The binder covered a largely helical face of the bacterial ribonuclease VapC. Near its centre lay a hydrophobic patch, bordered by lysines on one side and by a polar loop and a cluster of charged residues on the other. All structures and binding outcomes described here were computed, and none was measured.

Target sequence: MSKAIVDTNILIRLIVQDDDLKKRACEKLLEKAKRHEVILYVLPVTILEIVWIMEKYYRLDKKSIKGFVVALLNTPDLKVEMEDVFRSAIEVYAEKNIKFADAVIAYWGMDKGLTAIYTYDERDFKRIEGLEVRKP

Starting minibinder sequence: MNLYDFEAESLKHYYEEVSKMDVSSEEIAEAKKLLDEALAIPDPEIRSEALSKANALLYKLKKRAEEKEKARQ

Predicted complex (target, then binder):
């Protein structure tokens, strides 16, 4: 059984309807993973990139972006590292006016037991419970 | 497939995966009810909000089942 990385371009094809052949090919890939013929991994940087693309290129609203990310996290055929971090970050991102990267930094840090942050971007981090915000 | 269809399909698969775990029969049945009720909603934004409730319960059940698994090892 092989192991492989799935990048942003593959995941985007699950929602883009401009190329039916590529969409079907990506769906077939997920079916192989469901049959345990391959183990597919989505790395943390890919989650960050896909949110950025959805925000800046596709101009999707935060609720739509949350729905897609949660759908990726719910997909049993995909192994998404740091699932709990991303579930927390995407909730705060969608419910508060916080950049996704800042939410990920906060929850990833807290997952490692780090409860204080030095930053000049105080507004975002003050909206996240459990993190002490400090200026240098 | 659009974002809302992908969300619904992924949650159906997630339900199937969680239902195979060491989970309460009563709570997994409630998750199924919430999921089925949400899937019947025609408006995709209202459906998405309803799916959120099923998702929250399924995630809770998954985490609990994972904790049981760790305690046994």
């Amino acid at each position: 059984m092989s192991k492989a990385i799935v990048d942003t371009n593959i995941l985007i094809r699950l929602i883009v309807q401009d190329d039916d052949l590529k969409k079907r090919a990506c769906e077939k890939l997920l079916e192989k993973a469901k049959r345990h013929e391959v183990i597919l991994y989505v790395l943390p940087v890919t989650i960050l990139e896909i949110v950025w693309i959805m925000e800046k290129y596709y101009r999707l609203d935060k609720k739509s972006i949350k729905g897609f990310v949660v759908a990726l996290l719910n997909t049993p055929d995909l192994k998404v590292e740091m699932e709990d971090v991303f579930r927390s970050a995407i909730e705060v991102y969608a419910e508060k006016n916080i950049k996704f990267a800042d939410a990920v930094i906060a929850y990833w840090g807290m997952d490692k037991g780090l409860t204080a942050i030095y930053t000049y971007d105080e507004r975002d981090f003050k909206r996240i419970e459990g993190l002490e915000v400090r200026k240098p | 497939m659009n974002l809302y269809d992908f969300e619904a399909e992924s949650l159906k698969h997630y339900y199937e995966e969680v239902s195979k775990m060491d989970v309460s029969s009563e709570e997994i049945a409630e998750a199924k009810k919430l999921l089925d009720e949400a899937l019947a909603i025609p408006d995709p934004e209202i459906r998405s909000e309803a799916l959120s409730k099923a998702n929250a319960l399924l995630y809770k059940l998954k985490k609990r089942a994972e904790e049981k698994e760790k305690a046994r090892q």

The 73-residue binder engaged the target mainly through its first and third helices. Helix 1 lay across the patch formed by target Leu14, Ile15, Phe68, Ala71 and Leu72 and reached the loop at Pro76, while helix 3 met target Lys63, Asn74, Glu83, Asp84 and Arg87. Every swap was made in the binder, starting from the running best.

## Variant 1: positions 18 and 52

Val18Ile changed a helix 1 residue with no stable target contact, and Ser52Glu a helix 3 residue that only grazed target Lys66. The resulting binder was predicted to grip the target far more firmly than the starting design, and became the running best. Glu52 formed a salt bridge with Lys66, and binder Tyr14 gained a hydrogen bond to target Arg87. Ile18 made no lasting contact, so the new charge pair was the likelier cause, although it was not tested alone.

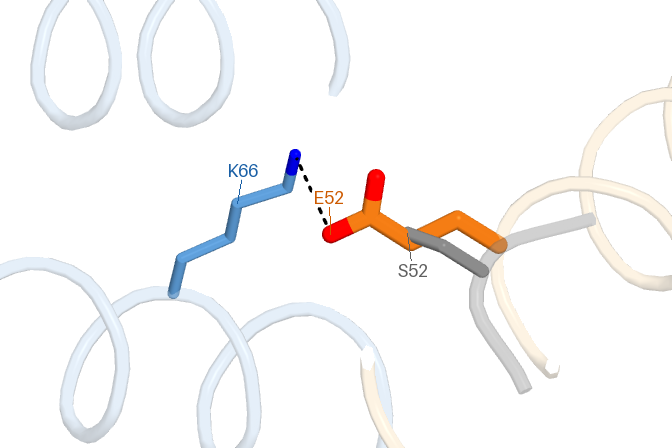
Ser52Glu beside target Lys66, with the old side chain gray, the new one orange and target residues blue, as in all close-ups. The close-ups each come from a single predicted structure, whose polar contacts are dashed; the text goes by what most predictions agree on, which may be fewer bonds.

## Variant 2: positions 10 and 14

Ser10Lys and Tyr14Arg altered helix 1. Ser10 had nestled against target Ala71, hydrogen bonding to its backbone and to Thr75, while Tyr14 had rested on target Asn74 and bonded to Arg87. With these swaps, the running best was expected to remain much the better binder. No reliable pose emerged. Lysine may have been too long for the serine's niche, and arginine may have been repelled by Arg87.

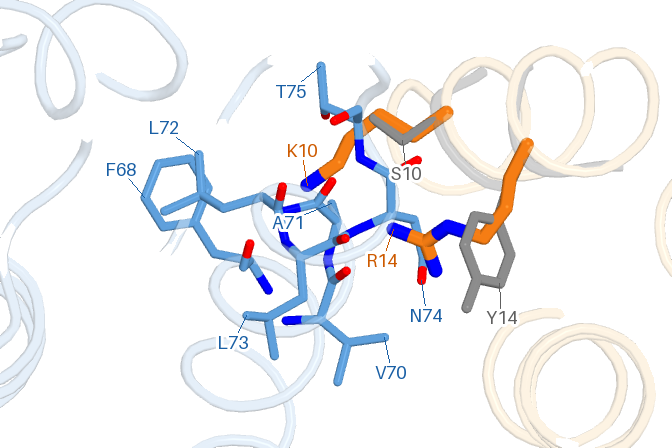
Ser10Lys and Tyr14Arg laid onto the earlier pose, near target Ala71, Asn74 and Thr75.

## Variant 3: positions 7 and 62

Glu7Gln neutralised a residue that brushed target Gly67 and Ala71, and Lys62Met replaced the salt-bridge partner of target Glu83. The computed verdict was a severely impaired binder. Gln7 settled against Ala71 and binder His13 bonded to target Asp77, but Met62 found no stable partner and binder Tyr14 lost its bond to target Arg87. Removing the positive charge beside Glu83 probably contributed.

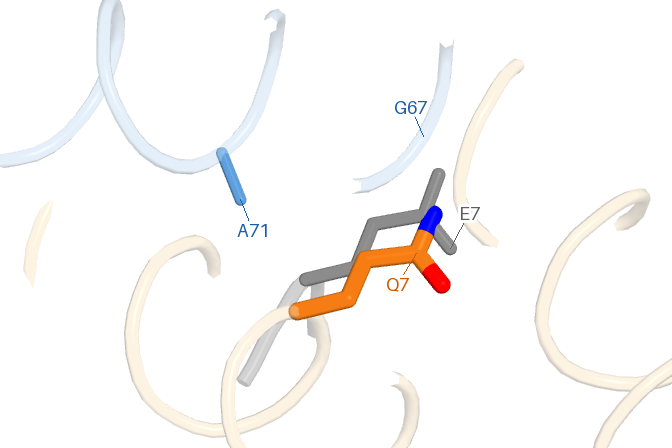
Glu7Gln beside target Gly67 and Ala71.

## Variant 4: positions 6 and 17

Phe6Gly removed a ring seated among target Leu14, Leu30, Phe68, Ala71 and Leu72. Glu17Met replaced a residue that lay on target Pro76 and hydrogen bonded to His36. Relative to the running best, the pair greatly weakened the predicted association, and the binder could not be placed with confidence. Glycine would leave the hydrophobic patch uncovered and could loosen the helix, making it the more plausible cause.

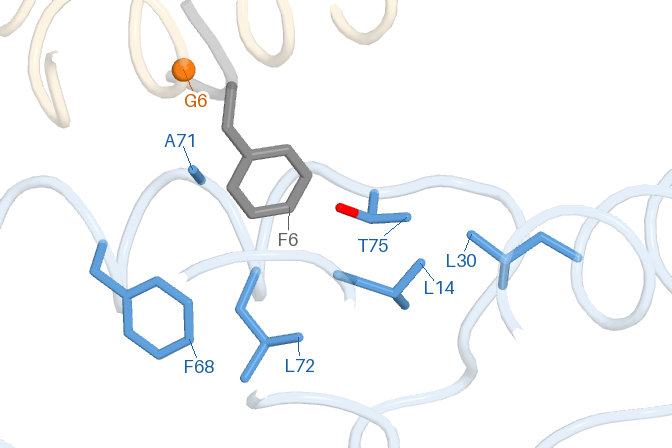
Phe6Gly amid target Leu14, Leu30, Phe68, Ala71 and Leu72.

## Variant 5: positions 5 and 62

Asp5Glu lengthened a side chain with no lasting target contact, and Lys62Arg changed the base paired with target Glu83. These swaps made for a better modelled binder, which became the running best. Arg62 kept the salt bridge despite lying near the like charge of target Arg87, and Glu5 remained out of contact. Arginine's broad guanidinium group may have suited the acidic site, or glutamate may have steadied helix 1.

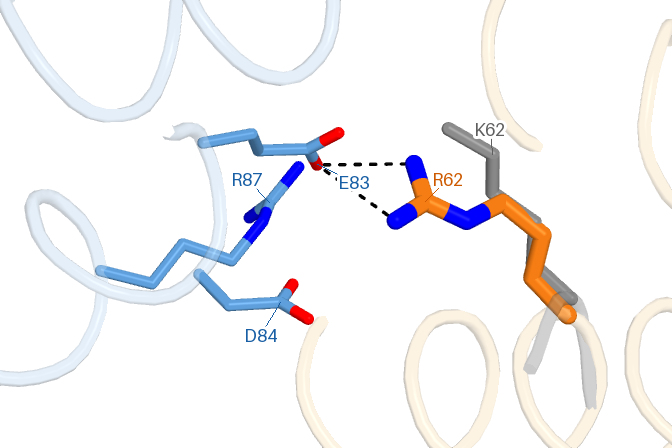
Lys62Arg near target Glu83, Asp84 and Arg87.

## Variant 6: positions 1 and 6

Met1Phe replaced the terminal residue, which skimmed target Leu14, Ile15 and Lys23, and Phe6Trp enlarged the ring in the hydrophobic patch. The variant was predicted to hold the target far less firmly than the running best. Phe1 leaned on Ile15 and Lys23, while Trp6 stayed in the patch and hydrogen bonded to target Thr75. Despite some new packing elsewhere, binder Ser10 lost its own bond to Thr75, suggesting that the larger ring disturbed a close fit.

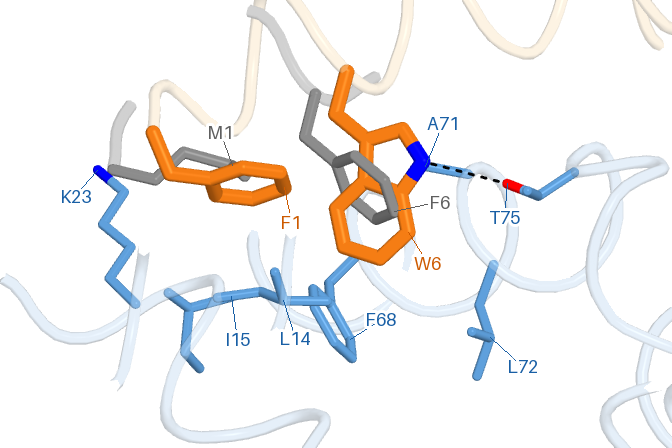
Phe6Trp and Met1Phe near target Leu14, Ile15, Lys23, Phe68 and Thr75.

## Variant 7: positions 52 and 63

Glu52Asp shortened the acid paired with target Lys66, and Lys63Ala truncated the binder lysine paired with target Asp84. The running best was expected to stay the better binder. Asp52 still reached Lys66, whereas Ala63 had no stable contact. The missing salt bridge offered the simplest explanation, though the shorter acid may also have mattered.

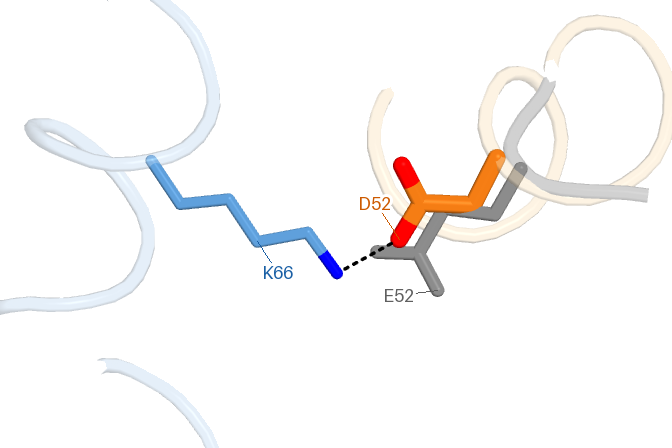
Glu52Asp beside target Lys66.

## Variant 8: positions 3, 10, 49 and 62

Leu3Val, Ser10Asp, Glu49Gln and Arg62Lys came together. Leu3 had rested on target Ser64 and Phe68, Ser10 had bonded to target Ala71 and Thr75, and Glu49 and Arg62 had paired with target Lys63 and Glu83, respectively. The prediction was of a badly impaired binder. Val3 kept its packing and added target Ile15, and Lys62 kept its bridge. However, Asp10 lacked the bond to the Ala71 backbone, Gln49 scarcely reached target Lys63, and binder Tyr14 lost its bond to target Arg87. These polar losses probably outweighed new contacts at the binder's N-terminus.

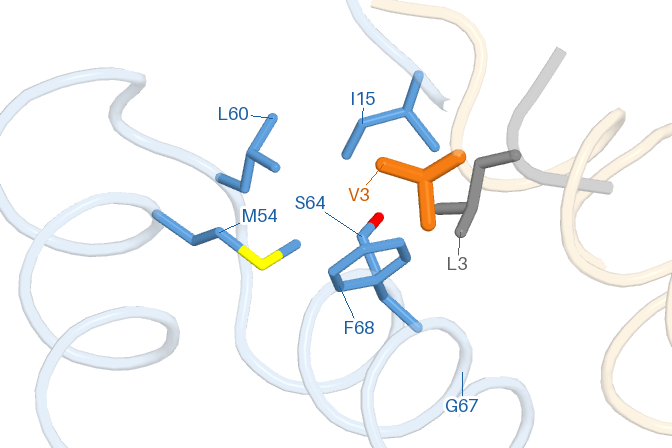
Leu3Val near target Ile15, Ser64 and Phe68.

## Variant 9: positions 4, 13, 47 and 64

Tyr4His changed a residue that grazed target Ser64, and His13Gly removed a ring lying against target Lys34 and Pro76. Arg47Gln and Arg64Glu altered residues with no stable target contact. Together they strengthened the computed association, and the variant became the running best. Gly13 only brushed Pro76, and the other new residues made no lasting contact. The contacts did not explain the gain, though the binder's more negative charge may have suited the target's lysines.

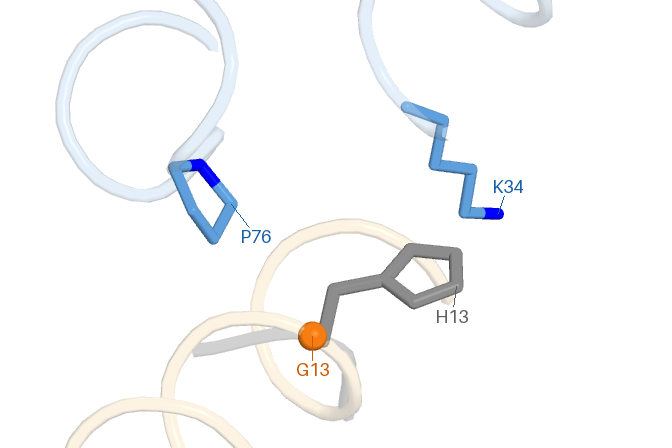
His13Gly beside target Lys34 and Pro76.

## Variant 10: positions 17, 49, 55 and 62

This variant combined Glu17Arg, Glu49Gln, Asn55Glu and Arg62Leu. Glu17 had lain on target Pro76, Glu49 had paired with target Lys63, Asn55 had bonded to target Asn74, and Arg62 by then bridged both target Glu83 and Asp84. The set made for a much worse predicted binder. Arg17 stayed on Pro76 and Glu55 traded its hydrogen bond for a salt bridge with target Arg87, but Gln49 and Leu62 hardly met their former partners. The new charge pair apparently could not replace those lost.

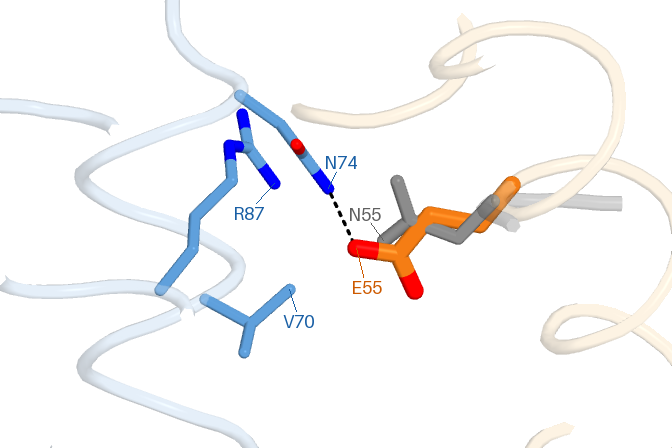
Asn55Glu near target Val70, Asn74 and Arg87.

## Variant 11: positions 1, 13, 14 and 62

Met1Tyr, Gly13Ile, Tyr14Ile and Arg62Lys were introduced together. Met1 had made backbone hydrogen bonds with target Lys23 and Glu27, Gly13 had grazed target Pro76, Tyr14 had engaged target Asn74 and Arg87, and Arg62 had bridged the target's acidic pair. The modelled grip was far weaker than that of the running best, with no dependable pose. Isoleucine could not supply the tyrosine's hydrogen bond, but no single swap could be held responsible.

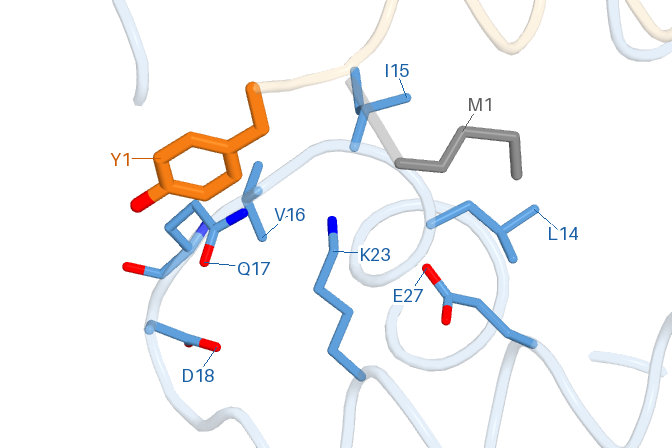
Met1Tyr laid onto the earlier pose, near target Ile15, Lys23 and Glu27.

## Variant 12: positions 14 and 52

Tyr14Leu replaced the ring that rested on target Asn74 and bonded to Arg87, while Glu52Asp again shortened the partner of target Lys66. The running best was predicted to keep its advantage. Leu14 retained the packing without the hydrogen bond, Asp52 retained its bridge, and binder Ser10 lost its bond to target Thr75. The tyrosine hydroxyl probably mattered, although Glu52Asp, shared with variant 7, may have contributed to both results.

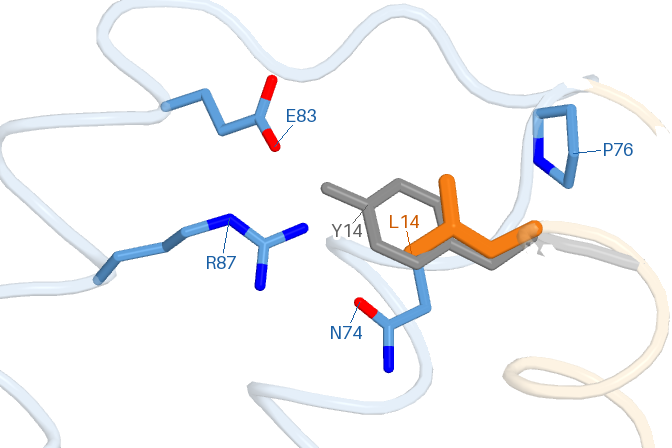
Tyr14Leu near target Asn74 and Arg87.

## Variant 13: positions 17, 45, 59 and 62

The swaps were Glu17Val, Glu45Lys, Tyr59Phe and Arg62Gln. Glu17 had covered target Pro76 and Glu45 had skimmed target Lys63. Tyr59 had lain against target Arg87 and hydrogen bonded to Asp84, which Arg62 bridged along with Glu83. The computed verdict was a greatly impaired binder, without a trustworthy pose. Losing both the hydroxyl and the positive charge plausibly left the target's acids poorly partnered, and Lys45 may have been repelled by target Lys63.

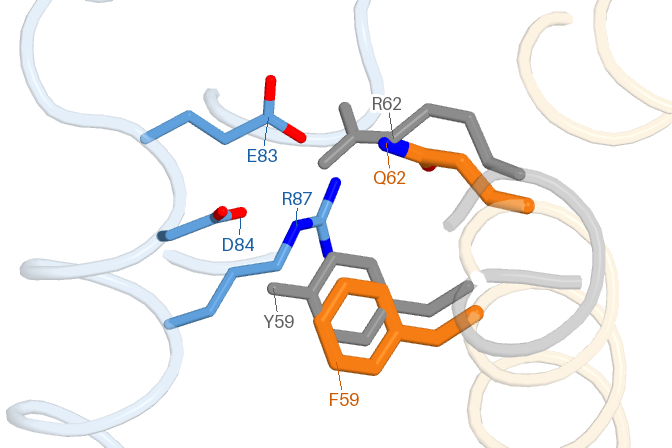
Arg62Gln and Tyr59Phe near target Glu83, Asp84 and Arg87.

## Variant 14: positions 1 and 11

Met1Phe changed the residue whose backbone bonded to target Lys23 and Glu27, and Leu11Val one that grazed target Asn74. The pair sharply weakened the predicted association. Val11 still grazed Asn74, but Phe1 moved onto target Ile15, Val16, Tyr58 and Leu60. Binder Asn2 gained a backbone bond to Ile15, while Leu3, Glu7 and Ser10 each lost contacts. The relocated terminus, or valine's poorer helix propensity, may have unseated helix 1.

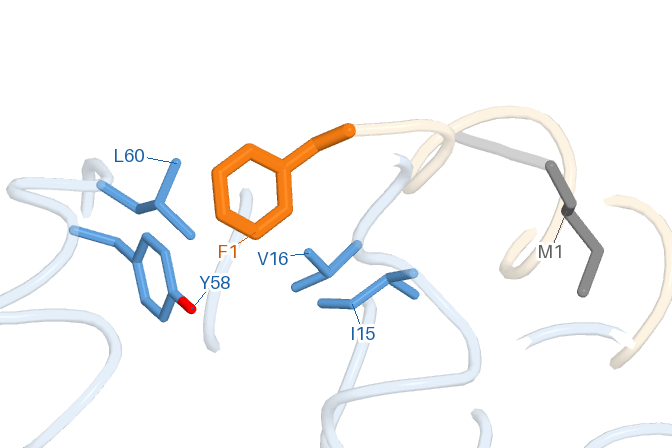
Met1Phe near target Ile15, Val16, Tyr58 and Leu60, with the old binder laid onto the new pose.

## Variant 15: positions 1, 6, 7 and 11

Met1Gln, Phe6Asp, Glu7His and Leu11Ala altered the start of the binder. Met1 had bonded to target Lys23 and Glu27, Phe6 had filled the hydrophobic patch, Glu7 had rested on target Gly67, and Leu11 had brushed target Asn74. These swaps made for a far worse computed binder, and its position was uncertain. Burying aspartate among nonpolar side chains is costly, so Phe6Asp was the leading suspect.

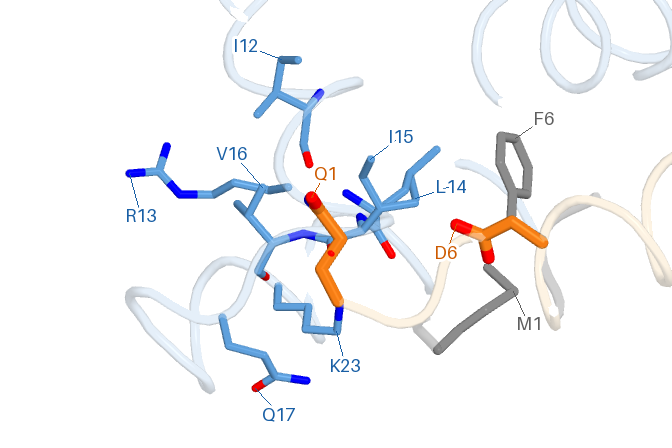
Phe6Asp and Met1Gln laid onto the earlier pose, near target Leu14, Ile15 and Lys23.

## Variant 16: positions 6 and 7

Phe6Trp again enlarged the ring in the hydrophobic patch, this time with Glu7Gln at the residue lying on target Gly67. The variant was predicted to grip much less firmly than the running best. Trp6 bonded to target Thr75 but lost Leu72, and Gln7 only skimmed target Ala71. Binder Leu3 and Glu49 lost packing, and Ser10 again lost its bond to Thr75. This repetition implicated tryptophan, although Glu7Gln had also appeared in variant 3.

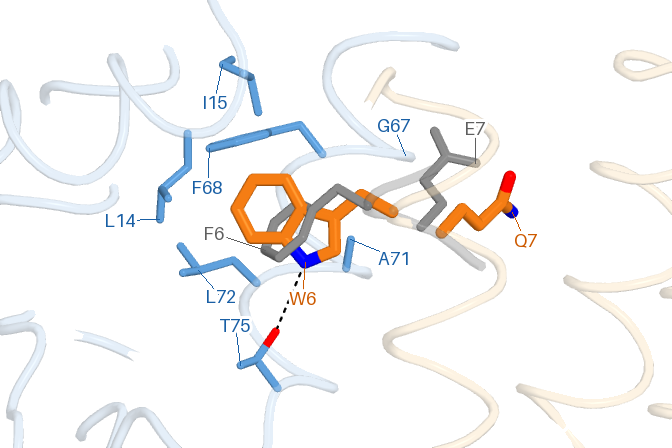
Phe6Trp and Glu7Gln near target Gly67, Ala71, Leu72 and Thr75.

## Variant 17: positions 3 and 17

Leu3Ser shrank a residue that covered target Ile15, Ser64 and Phe68, and Glu17Trp changed the one on target Pro76. The running best was expected to remain by far the better binder. Trp17 stayed on Pro76, but Ser3 reached only Ile15. Binder Phe6 lost touch with Ile15, and Met1 lost its bond to target Lys23. A small polar residue probably left the edge of the patch underfilled.

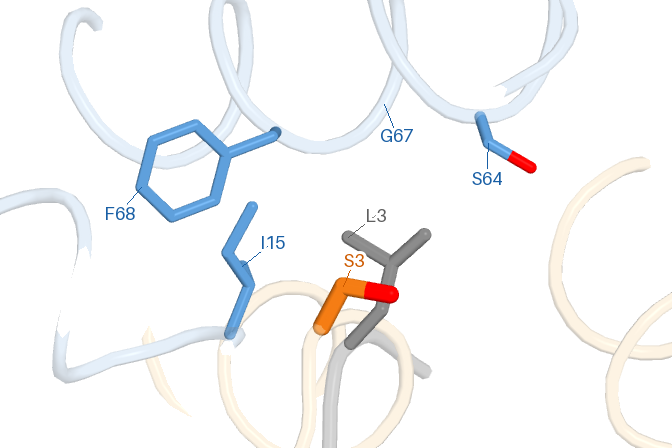
Leu3Ser near target Ile15, Ser64 and Phe68.

## What the predictions favored

The best design overall was variant 9, which carried Val18Ile, Ser52Glu, Asp5Glu, Lys62Arg, Tyr4His, His13Gly, Arg47Gln and Arg64Glu. It had a confidently modelled interface and was predicted to bind far better than the starting design.

Final sequence: MNLHEFEAESLKGYYEEISKMDVSSEEIAEAKKLLDEALAIPDPEIQSEALEKANALLYKLRKEAEEKEKARQ

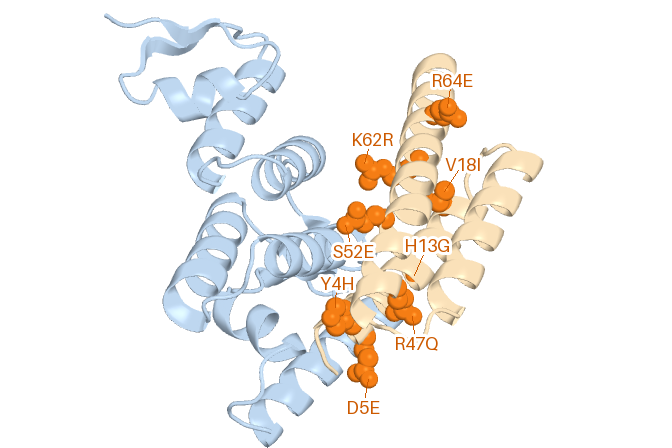
The final complex, with the target pale blue, the binder pale orange and the side chains that differ from the start as orange spheres.

Because swaps always came in groups, preferences at single positions were inferred. On helix 1, the predictions favored Leu3 and Phe6 over the target's hydrophobic patch, a small hydroxyl-bearing Ser10 against target Ala71 and Thr75, and Tyr14 spanning target Asn74 and Arg87. Met1, Glu7 and Glu17 lined the margins, and no variant that replaced them fared well.

On helix 3, the predictions favored complementary charges: Glu49 and Glu52 facing target Lys63 and Lys66, Arg62 facing target Glu83 and Asp84, and binder Lys63 also facing Asp84. Asn55 and Tyr59 supplied hydrogen bonds to target Asn74 and Asp84. The changes to avoid, on this computed evidence, were shrinking, charging or enlarging the ring at position 6, shortening Leu3, removing the tyrosine hydroxyls, and neutralising the salt-bridging residues of helix 3.